# Reading a nanobody interface on holo-ACP synthase

A tryptophan sits among the helices at this site on holo-[acyl-carrier-protein] synthase from Mycobacteriales, with phenylalanines, charged side chains and a proline-rich loop for company. Our binder is a 112-residue nanobody.

Target sequence: MNRVGIDIAEVARVEESLALFGPRFTTRVFTSREIDDCAGDARRLTARWAAKEAAVKALRLGPDVPTPPREAEVVGTPHGPELRLHGGLAAHARRQGWIRAELSLTHTDASAAAVVLAELAEPDPGR

Starting nanobody: EVQLVESGGGLVQAGGSLRLSCVASGITIKDDTLAWYRQPPGNERDWVATIEGGTLYYADSVKGRFTVSRDNAKNTLYLQMNSLEPEDTATYYCWDRYMDIWGQGTLVTVSS

Predicted starting complex, target first:
């Protein structure tokens, strides 16, 4: 069984937050690894934000569930970005039977988008 | 400094109404997902209401009695609470998802 989440986000929102608040904004929303991987590029940061939103959508959590953005981390690797879940989001994914999650990102000067595709284990017929 | 500050709490008789405010400073909240939570005395924090885009969500216990809204010009989130019951007694908190910031809370006490 598969779950999918997609999000598109505006670079201008992140640019405004960077200009007004700098590290106060980035350290609250992003991990130190994400900040380092993006090297100050607002388009890349916006893609990470879209990835966090896409991950939450793939989890199908109700509006009553807090979703701290740092708990959905995007890590750069030699083979592309990877999604890593932490804390409460990781616990939700485990309870749902998430086996793996794939992530794809893209951006323009104005927008960034992310897709998360999660593969879930089949329910155990014997429980 | 980035912060959310709740106000409007107080003591009210059952059946009464209150309007809570959550004023944001240091951030613009107009496009953010925002929520109200409450913590009854001695209990866990419970979800109350969320505004996400143009969509409003409510816990079953408050549907029809509470209304969440946002005034972008004042950078403020509101919770209108009508037909209050003693079970609504709690400290009420607002939360901004984008910045992962909570307010300090405002106490609502509903007496019978």

All structures here, and all shifts in binding, come from computation rather than experiment. Each trial alters the reference, meaning the best design so far. Numbering runs sequentially along each chain, without an antibody scheme, and residues belong to the nanobody unless marked as the target's.

At the start, CDR3 reaches toward target W49, F25 and E53, while CDR1 meets target R13 and F21. CDR2 and the framework lie against the target's P63–P66 loop.

## 1. I27M + Y57F

Problem: What does I27M + Y57F do in CDR1 and CDR2?

Solution: The pair is predicted to be neutral, so the reference stays. I27 rests against target F21, which the more flexible M27 only grazes. F57 covers target P63 just as Y57 does, suggesting that this contact can do without the hydroxyl.

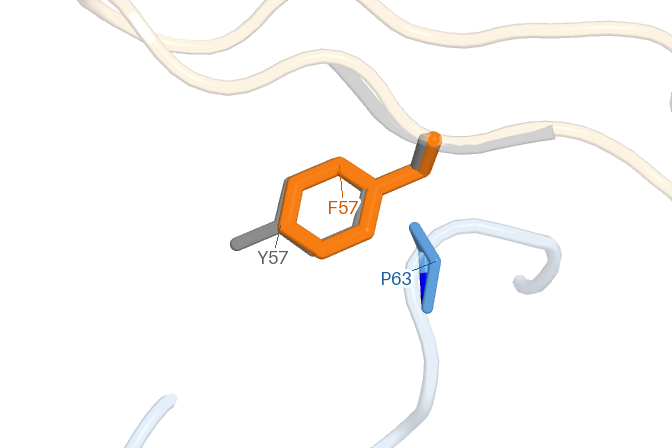
Y57F beside target P63, with the old side chain in gray, the new one in orange and the target in blue. In every panel, a dashed line is a polar contact in that particular model; the text follows the consensus of the predictions, so the two can differ.

## 2. R97G + I101L

Problem: How does CDR3 take R97G + I101L?

Solution: The prediction is strongly deleterious. In the reference, R97 forms a salt bridge with target E53 and a hydrogen bond with target T67, while I101 leans on target R28. The variant cannot be placed reliably. Glycine loses the polar side chain and loosens the backbone, making it the likelier cause, though I101L is not tested alone.

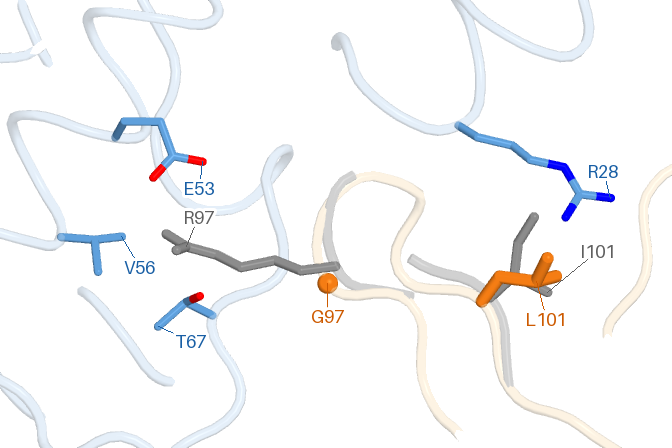
R97G + I101L overlaid on the reference pose, near target R28, E53 and T67.

## 3. G26F + Y57V + R97Y + Y98F

Problem: What comes of G26F + Y57V + R97Y + Y98F, spread across the CDRs?

Solution: Together they are predicted to be highly deleterious, and the binding geometry becomes uncertain. Tyrosine cannot reproduce R97's charge pairing with target E53. Y98, nestled among target R13, F25 and W49, loses its hydroxyl. Valine offers target P63 less surface, and F26 adds bulk near target F21. Any of these could contribute.

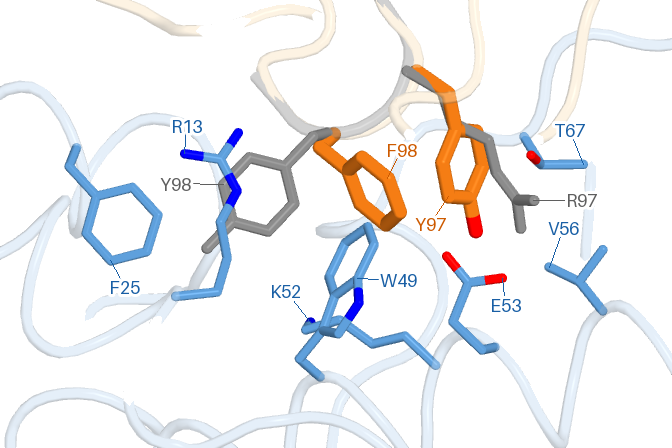
R97Y and Y98F superimposed on the reference pose, with target R13, F25, W49 and E53.

## 4. Y57R + Y98L

Problem: What happens when Y57R + Y98L replaces two tyrosines?

Solution: A large deleterious effect is predicted. No dependable pose emerges, so only the old contacts can guide us. One ring lay against target P63 and the other against target R13, F25 and W49. A charged arginine and a shorter, branched leucine may fit those surfaces less well in this design.

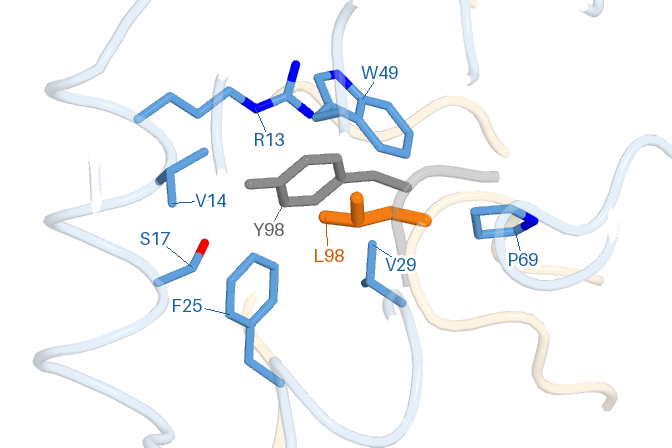
Y98L among target R13, F25 and W49.

## 5. T28R + D100F

Problem: How do the larger side chains of T28R + D100F fare?

Solution: They are predicted to be deleterious. T28's backbone hydrogen bond to target R13 disappears, and the new arginine finds no lasting partner. F100 keeps the contacts with target P68 and P69 and adds target T67, while T50 settles against target P63. Extra contact evidently does not guarantee a better design.

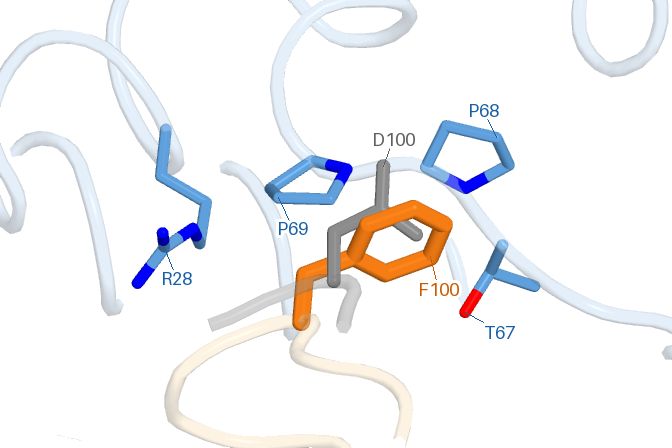
D100F alongside target T67, P68 and P69.

## 6. Y57F + D100R

Problem: What is the effect of Y57F + D100R, which reverses a CDR3 charge?

Solution: This combination is predicted to be severely deleterious, leaving the pose unresolved. Y57F was part of a neutral pair in trial 1, so suspicion falls on D100R. The aspartate lies against target P68 and P69, with target R28 and R70 nearby, and another positive charge there may be repelled.

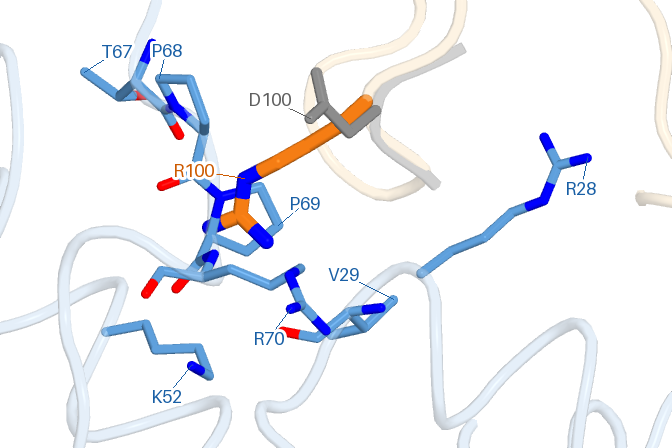
D100R laid onto the reference pose, near target R28, P68, P69 and R70.

## 7. T28I + D32E

Problem: How does CDR1 respond to T28I + D32E?

Solution: The predicted response is deleterious, with no trustworthy placement. Both original residues engage target R13, T28 through its backbone and D32 through a salt bridge. Glutamate keeps the charge but extends it by a carbon, and isoleucine replaces a polar side chain with a greasy one. Either might disturb the local geometry.

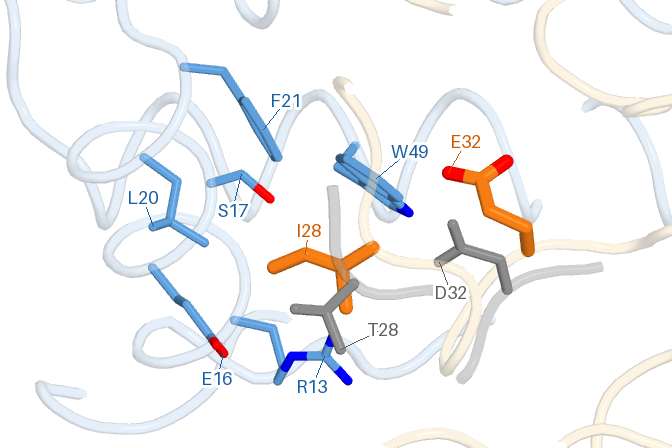
T28I + D32E near target R13, L20 and F21.

## 8. Y57I + M99A

Problem: What follows from the smaller side chains of Y57I + M99A?

Solution: The changes are predicted to be deleterious. The variant's position is uncertain, but alanine probably cannot reach target F25 as M99 does. Isoleucine also lacks the flat face that Y57 presents to target P63. Both changes give up surface suited to nonpolar contact.

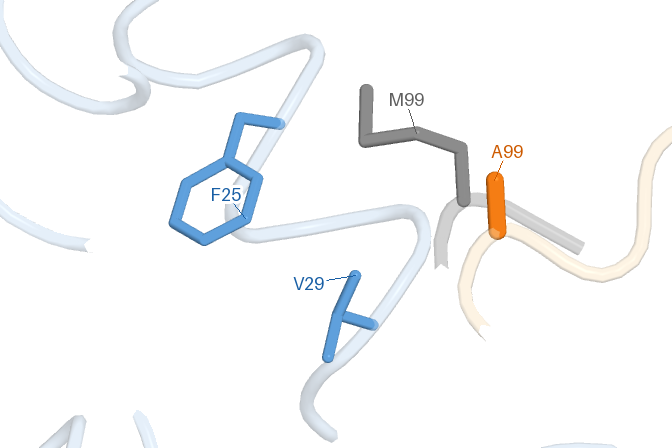
M99A overlaid on the reference pose, beside target F25 and V29.

## 9. Y98P + D100L

Problem: Where does Y98P + D100L leave CDR3?

Solution: The pair is predicted to be strongly deleterious, and no clear binding mode remains. Proline restricts the backbone and lacks Y98's reach toward target F25 and W49. Leucine removes the negative charge beside target P68 and P69. A distorted loop is a plausible explanation, but the two effects cannot be separated.

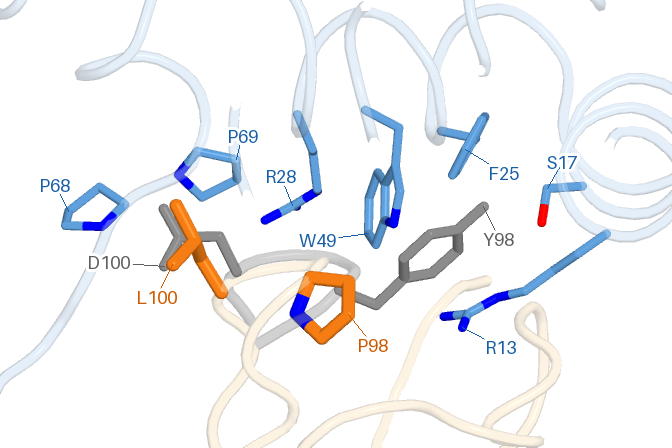
Y98P + D100L with target F25, W49, P68 and P69.

## 10. T28N + R97H

Problem: What do the polar swaps T28N + R97H bring?

Solution: They are predicted to be beneficial, and this design becomes the reference. N28 preserves the backbone hydrogen bond to target R13. H97 trades the salt bridge with target E53 for a hydrogen bond, bonds to the side chain and backbone of target T67, and fits against both that residue and target W49. W95 also gains contact with target T67.

Histidine's combination of a flat ring and polar nitrogens seems to suit this spot, although T28N may share the credit.

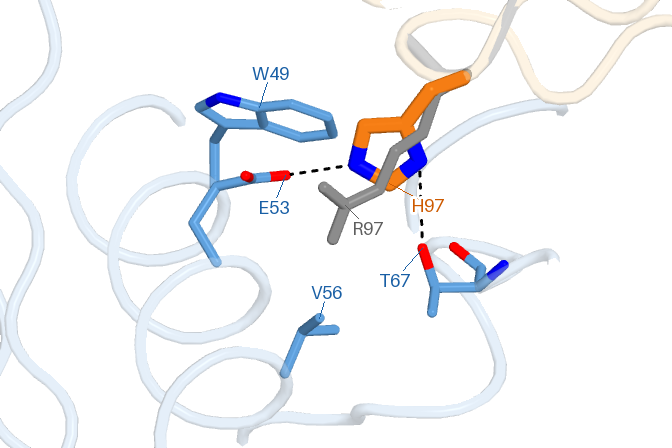
R97H among target W49, E53 and T67.

## 11. D31Y + Y98K

Problem: How does the new reference handle D31Y + Y98K?

Solution: The predicted effect is heavily deleterious, with no reliable pose. D31 has no persistent target contact to lose. Y98, however, touches target R13, F25 and W49 and now hydrogen-bonds to target S17. Losing those interactions may be what hurts in this setting.

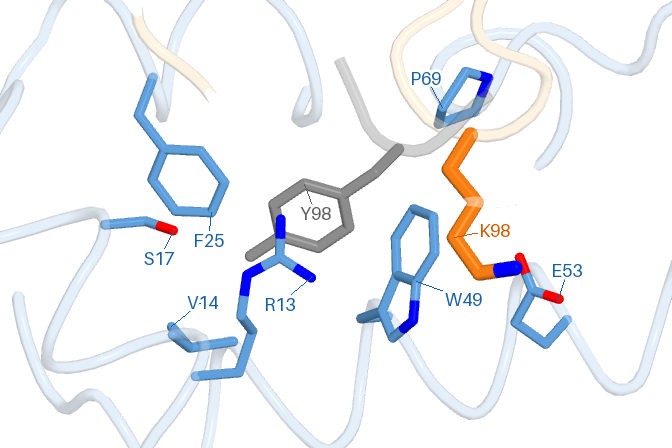
Y98K superimposed on the reference pose, near target R13, S17, F25 and W49.

## 12. H97R + Y98K

Problem: What about H97R + Y98K, which puts two positive charges side by side?

Solution: This too is predicted to be strongly deleterious, and the placement is doubtful. The rings of H97 and Y98 both contact target W49, and both give way to flexible chains. Arginine at 97 worked in the starting design, so Y98K, shared with trial 11, looks like the more probable difficulty here.

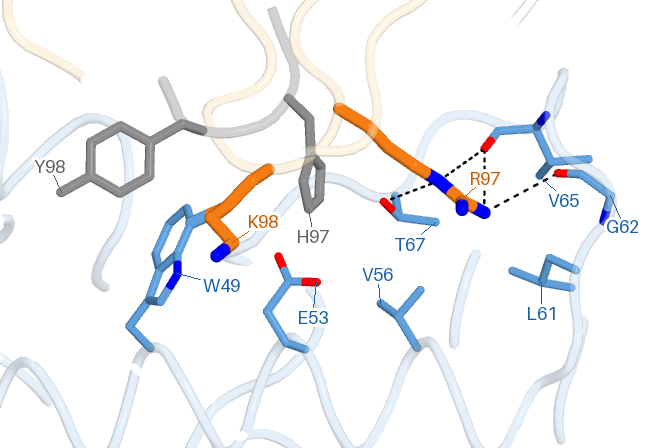
H97R + Y98K near target W49, E53 and T67.

## 13. D32N + M99F

Problem: What results from D32N + M99F, in CDR1 and CDR3?

Solution: The outcome is predicted to be deleterious. N32 makes a hydrogen bond to target R13 where D32 made a salt bridge, and N28 loses its backbone bond to the same arginine. F99 keeps contact with target F25 and the backbone bond to target R28, but shifts its other packing from target R28 to target F21. The looser hold on target R13 may explain the decline.

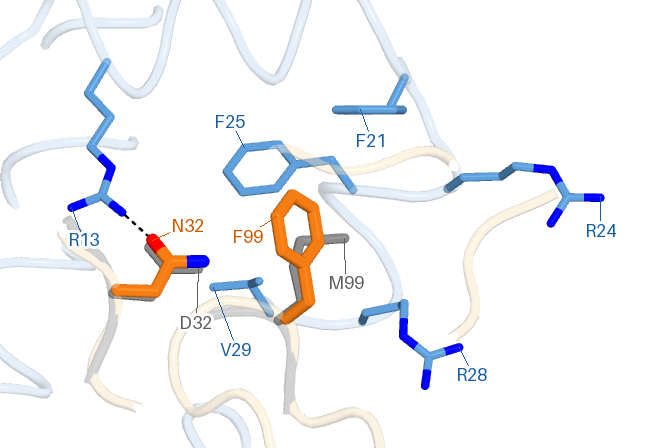
D32N + M99F with target R13, F21, F25 and R28.

## 14. G26R + D32M + T50N + Y98R

Problem: How does the nanobody fare with G26R + D32M + T50N + Y98R?

Solution: The set is predicted to be markedly deleterious, yielding no convincing pose. M32 cannot form a salt bridge with target R13, and R98 gives up the ring beside target F25 and W49. T50N alters a residue bonded to the backbone of target P63, while G26R adds bulk and charge near target F21. No single cause can be identified.

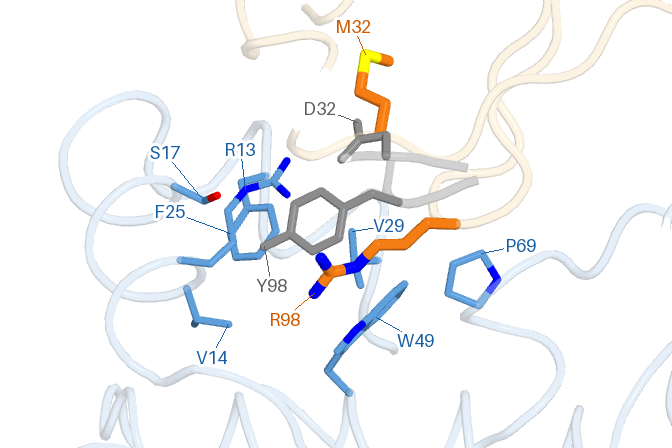
D32M and Y98R laid onto the reference pose, near target R13, F25 and W49.

## 15. I27F + E52K + H97R + Y98K

Problem: What happens with I27F + E52K + H97R + Y98K?

Solution: These changes are predicted to be strongly beneficial, and all four enter the reference. R97 restores the salt bridge with target E53, hydrogen-bonds to target T67 and lies against target T67 and P69. K98 rests on target F25 and W49, presumably using its hydrocarbon stem.

Elsewhere, D31 gains packing and a salt bridge with target R13, and V2 moves from target F21 to target R24. N28 loses its bond to target R13, and D100 its contact with target P69.

Only I27F + E52K separates this design from trial 12, so that pair accounts for the reversal. The contacts do not explain how: F27 merely brushes target F21, and position 52 has no steady partner before or after.

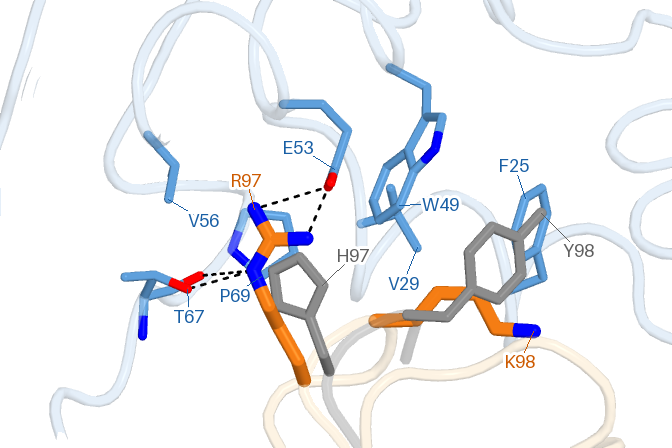
H97R and Y98K among target F25, W49, E53, T67 and P69.

## 16. G26D + F27V

Problem: What does G26D + F27V do at the start of CDR1?

Solution: It is predicted to be deleterious. D26 gains a salt bridge with target R24, and V27 skims target F21 much as F27 did, but D31 loses its packing against target R13. The glycine or the phenylalanine may help shape CDR1 in a way that outweighs the new charge pair.

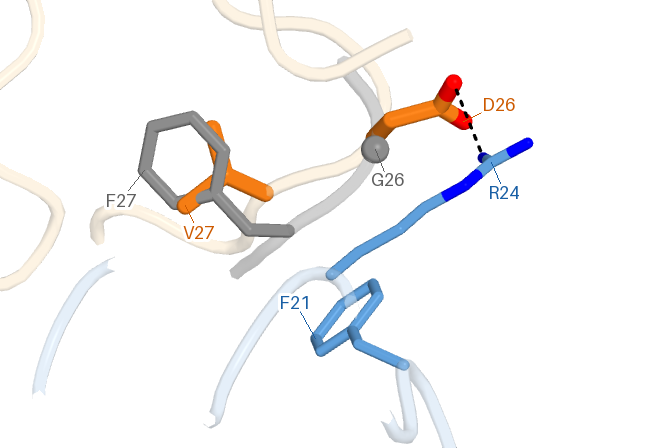
G26D + F27V beside target F21 and R24.

## 17. F27I + D31R + K52E + R97K

Problem: How does F27I + D31R + K52E + R97K compare with the reference?

Solution: It is predicted to be severely deleterious, and the pose becomes unreliable. The pair that rescued trial 12 is undone. D31R also puts a positive charge where an aspartate paired with target R13. K97 keeps its charge but lacks arginine's broad hydrogen-bonding tip for spanning target E53 and T67. Each is a possible liability.

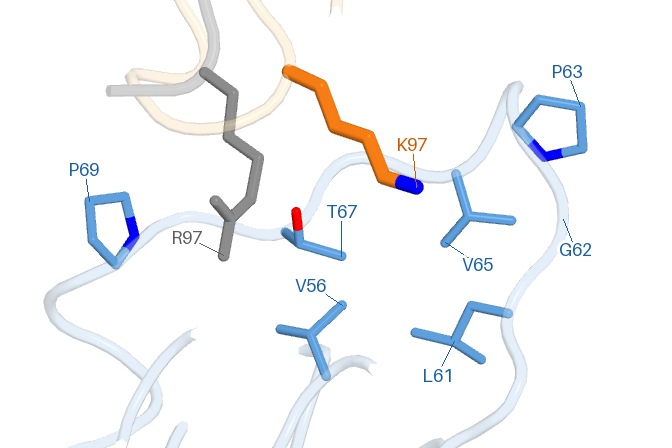
R97K near target V65, T67 and P69.

## 18. G26S + F27L

Problem: What is the effect of G26S + F27L in CDR1?

Solution: The prediction is strongly deleterious. Like the residues they replace, S26 only grazes target F21 and R24, and L27 only grazes target F21. D31 again loses its packing against target R13. The echo of trial 16 suggests that G26 and F27 together support the loop's shape, but the contacts do not account for so large a drop.

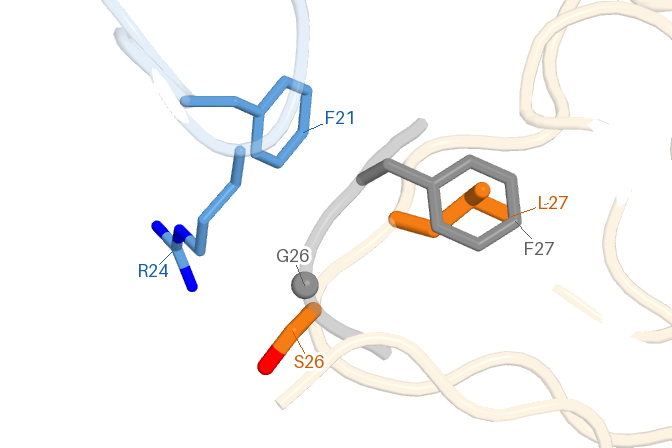
G26S + F27L next to target F21 and R24.

## 19. N28R + D31Y

Problem: How does N28R + D31Y play out further along CDR1?

Solution: The pair is predicted to be beneficial and becomes the reference. R28 takes over N28's contact with target F21. Y31 gives up the salt bridge with target R13 but still lies against it, perhaps because an aromatic face suits arginine's flat, charged end.

Neither change is isolated. Both residues appeared in poorer designs, in trials 5 and 11, so their value may depend on their surroundings.

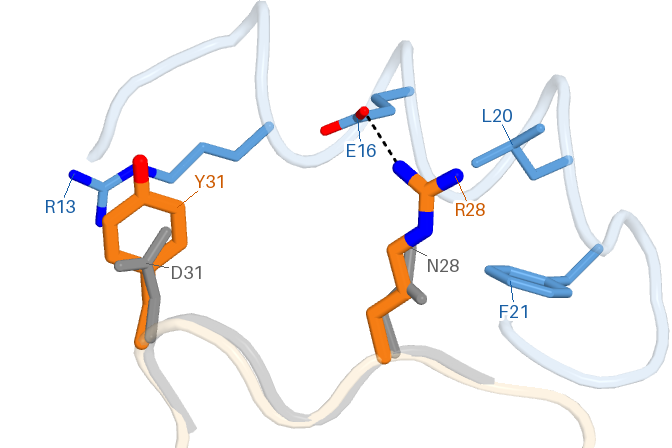
N28R + D31Y with target R13, L20 and F21.

## What this target wants

The best design overall comes from trial 19. It carries I27F + T28R + D31Y + E52K + Y98K relative to the start, with position 97 back at arginine. It is predicted to be a large improvement, and its modelled interface is confident.

Final nanobody: EVQLVESGGGLVQAGGSLRLSCVASGFRIKYDTLAWYRQPPGNERDWVATIKGGTLYYADSVKGRFTVSRDNAKNTLYLQMNSLEPEDTATYYCWDRKMDIWGQGTLVTVSS

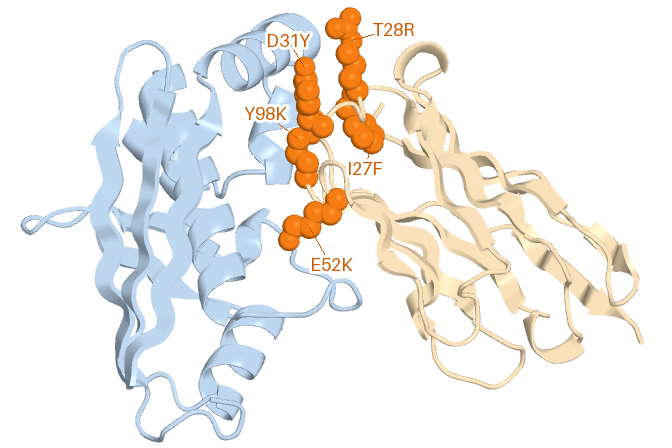
The final complex, with the target in pale blue, the nanobody in pale orange and the side chains that differ from the start as orange spheres.

In CDR3, the predictions favor a side chain at 97 that can bond to both target E53 and T67, as arginine and histidine do. Position 98 lies against target W49, where tyrosine serves, and lysine succeeds only in designs carrying F27 and K52. M99 supplies nonpolar contact with target F25 and R28, while D100 sits by target P68. The backbones of both bond to target R28.

Along the target's P63–T67 stretch, the favored designs keep Y37, W47 and T50 for hydrogen bonds to the backbone, W95 for packing, and an aromatic ring at 57 over target P63. In CDR1, they favor G26 with F27, followed by R28 against target F21 and Y31 against target R13.

The predictions argue against shrinking 97 or 99, putting proline at 98, and replacing D32 or D100, especially with a positive charge at 100. These cautions all come from combined changes, and a residue that fares poorly with one set of neighbors may do well with another.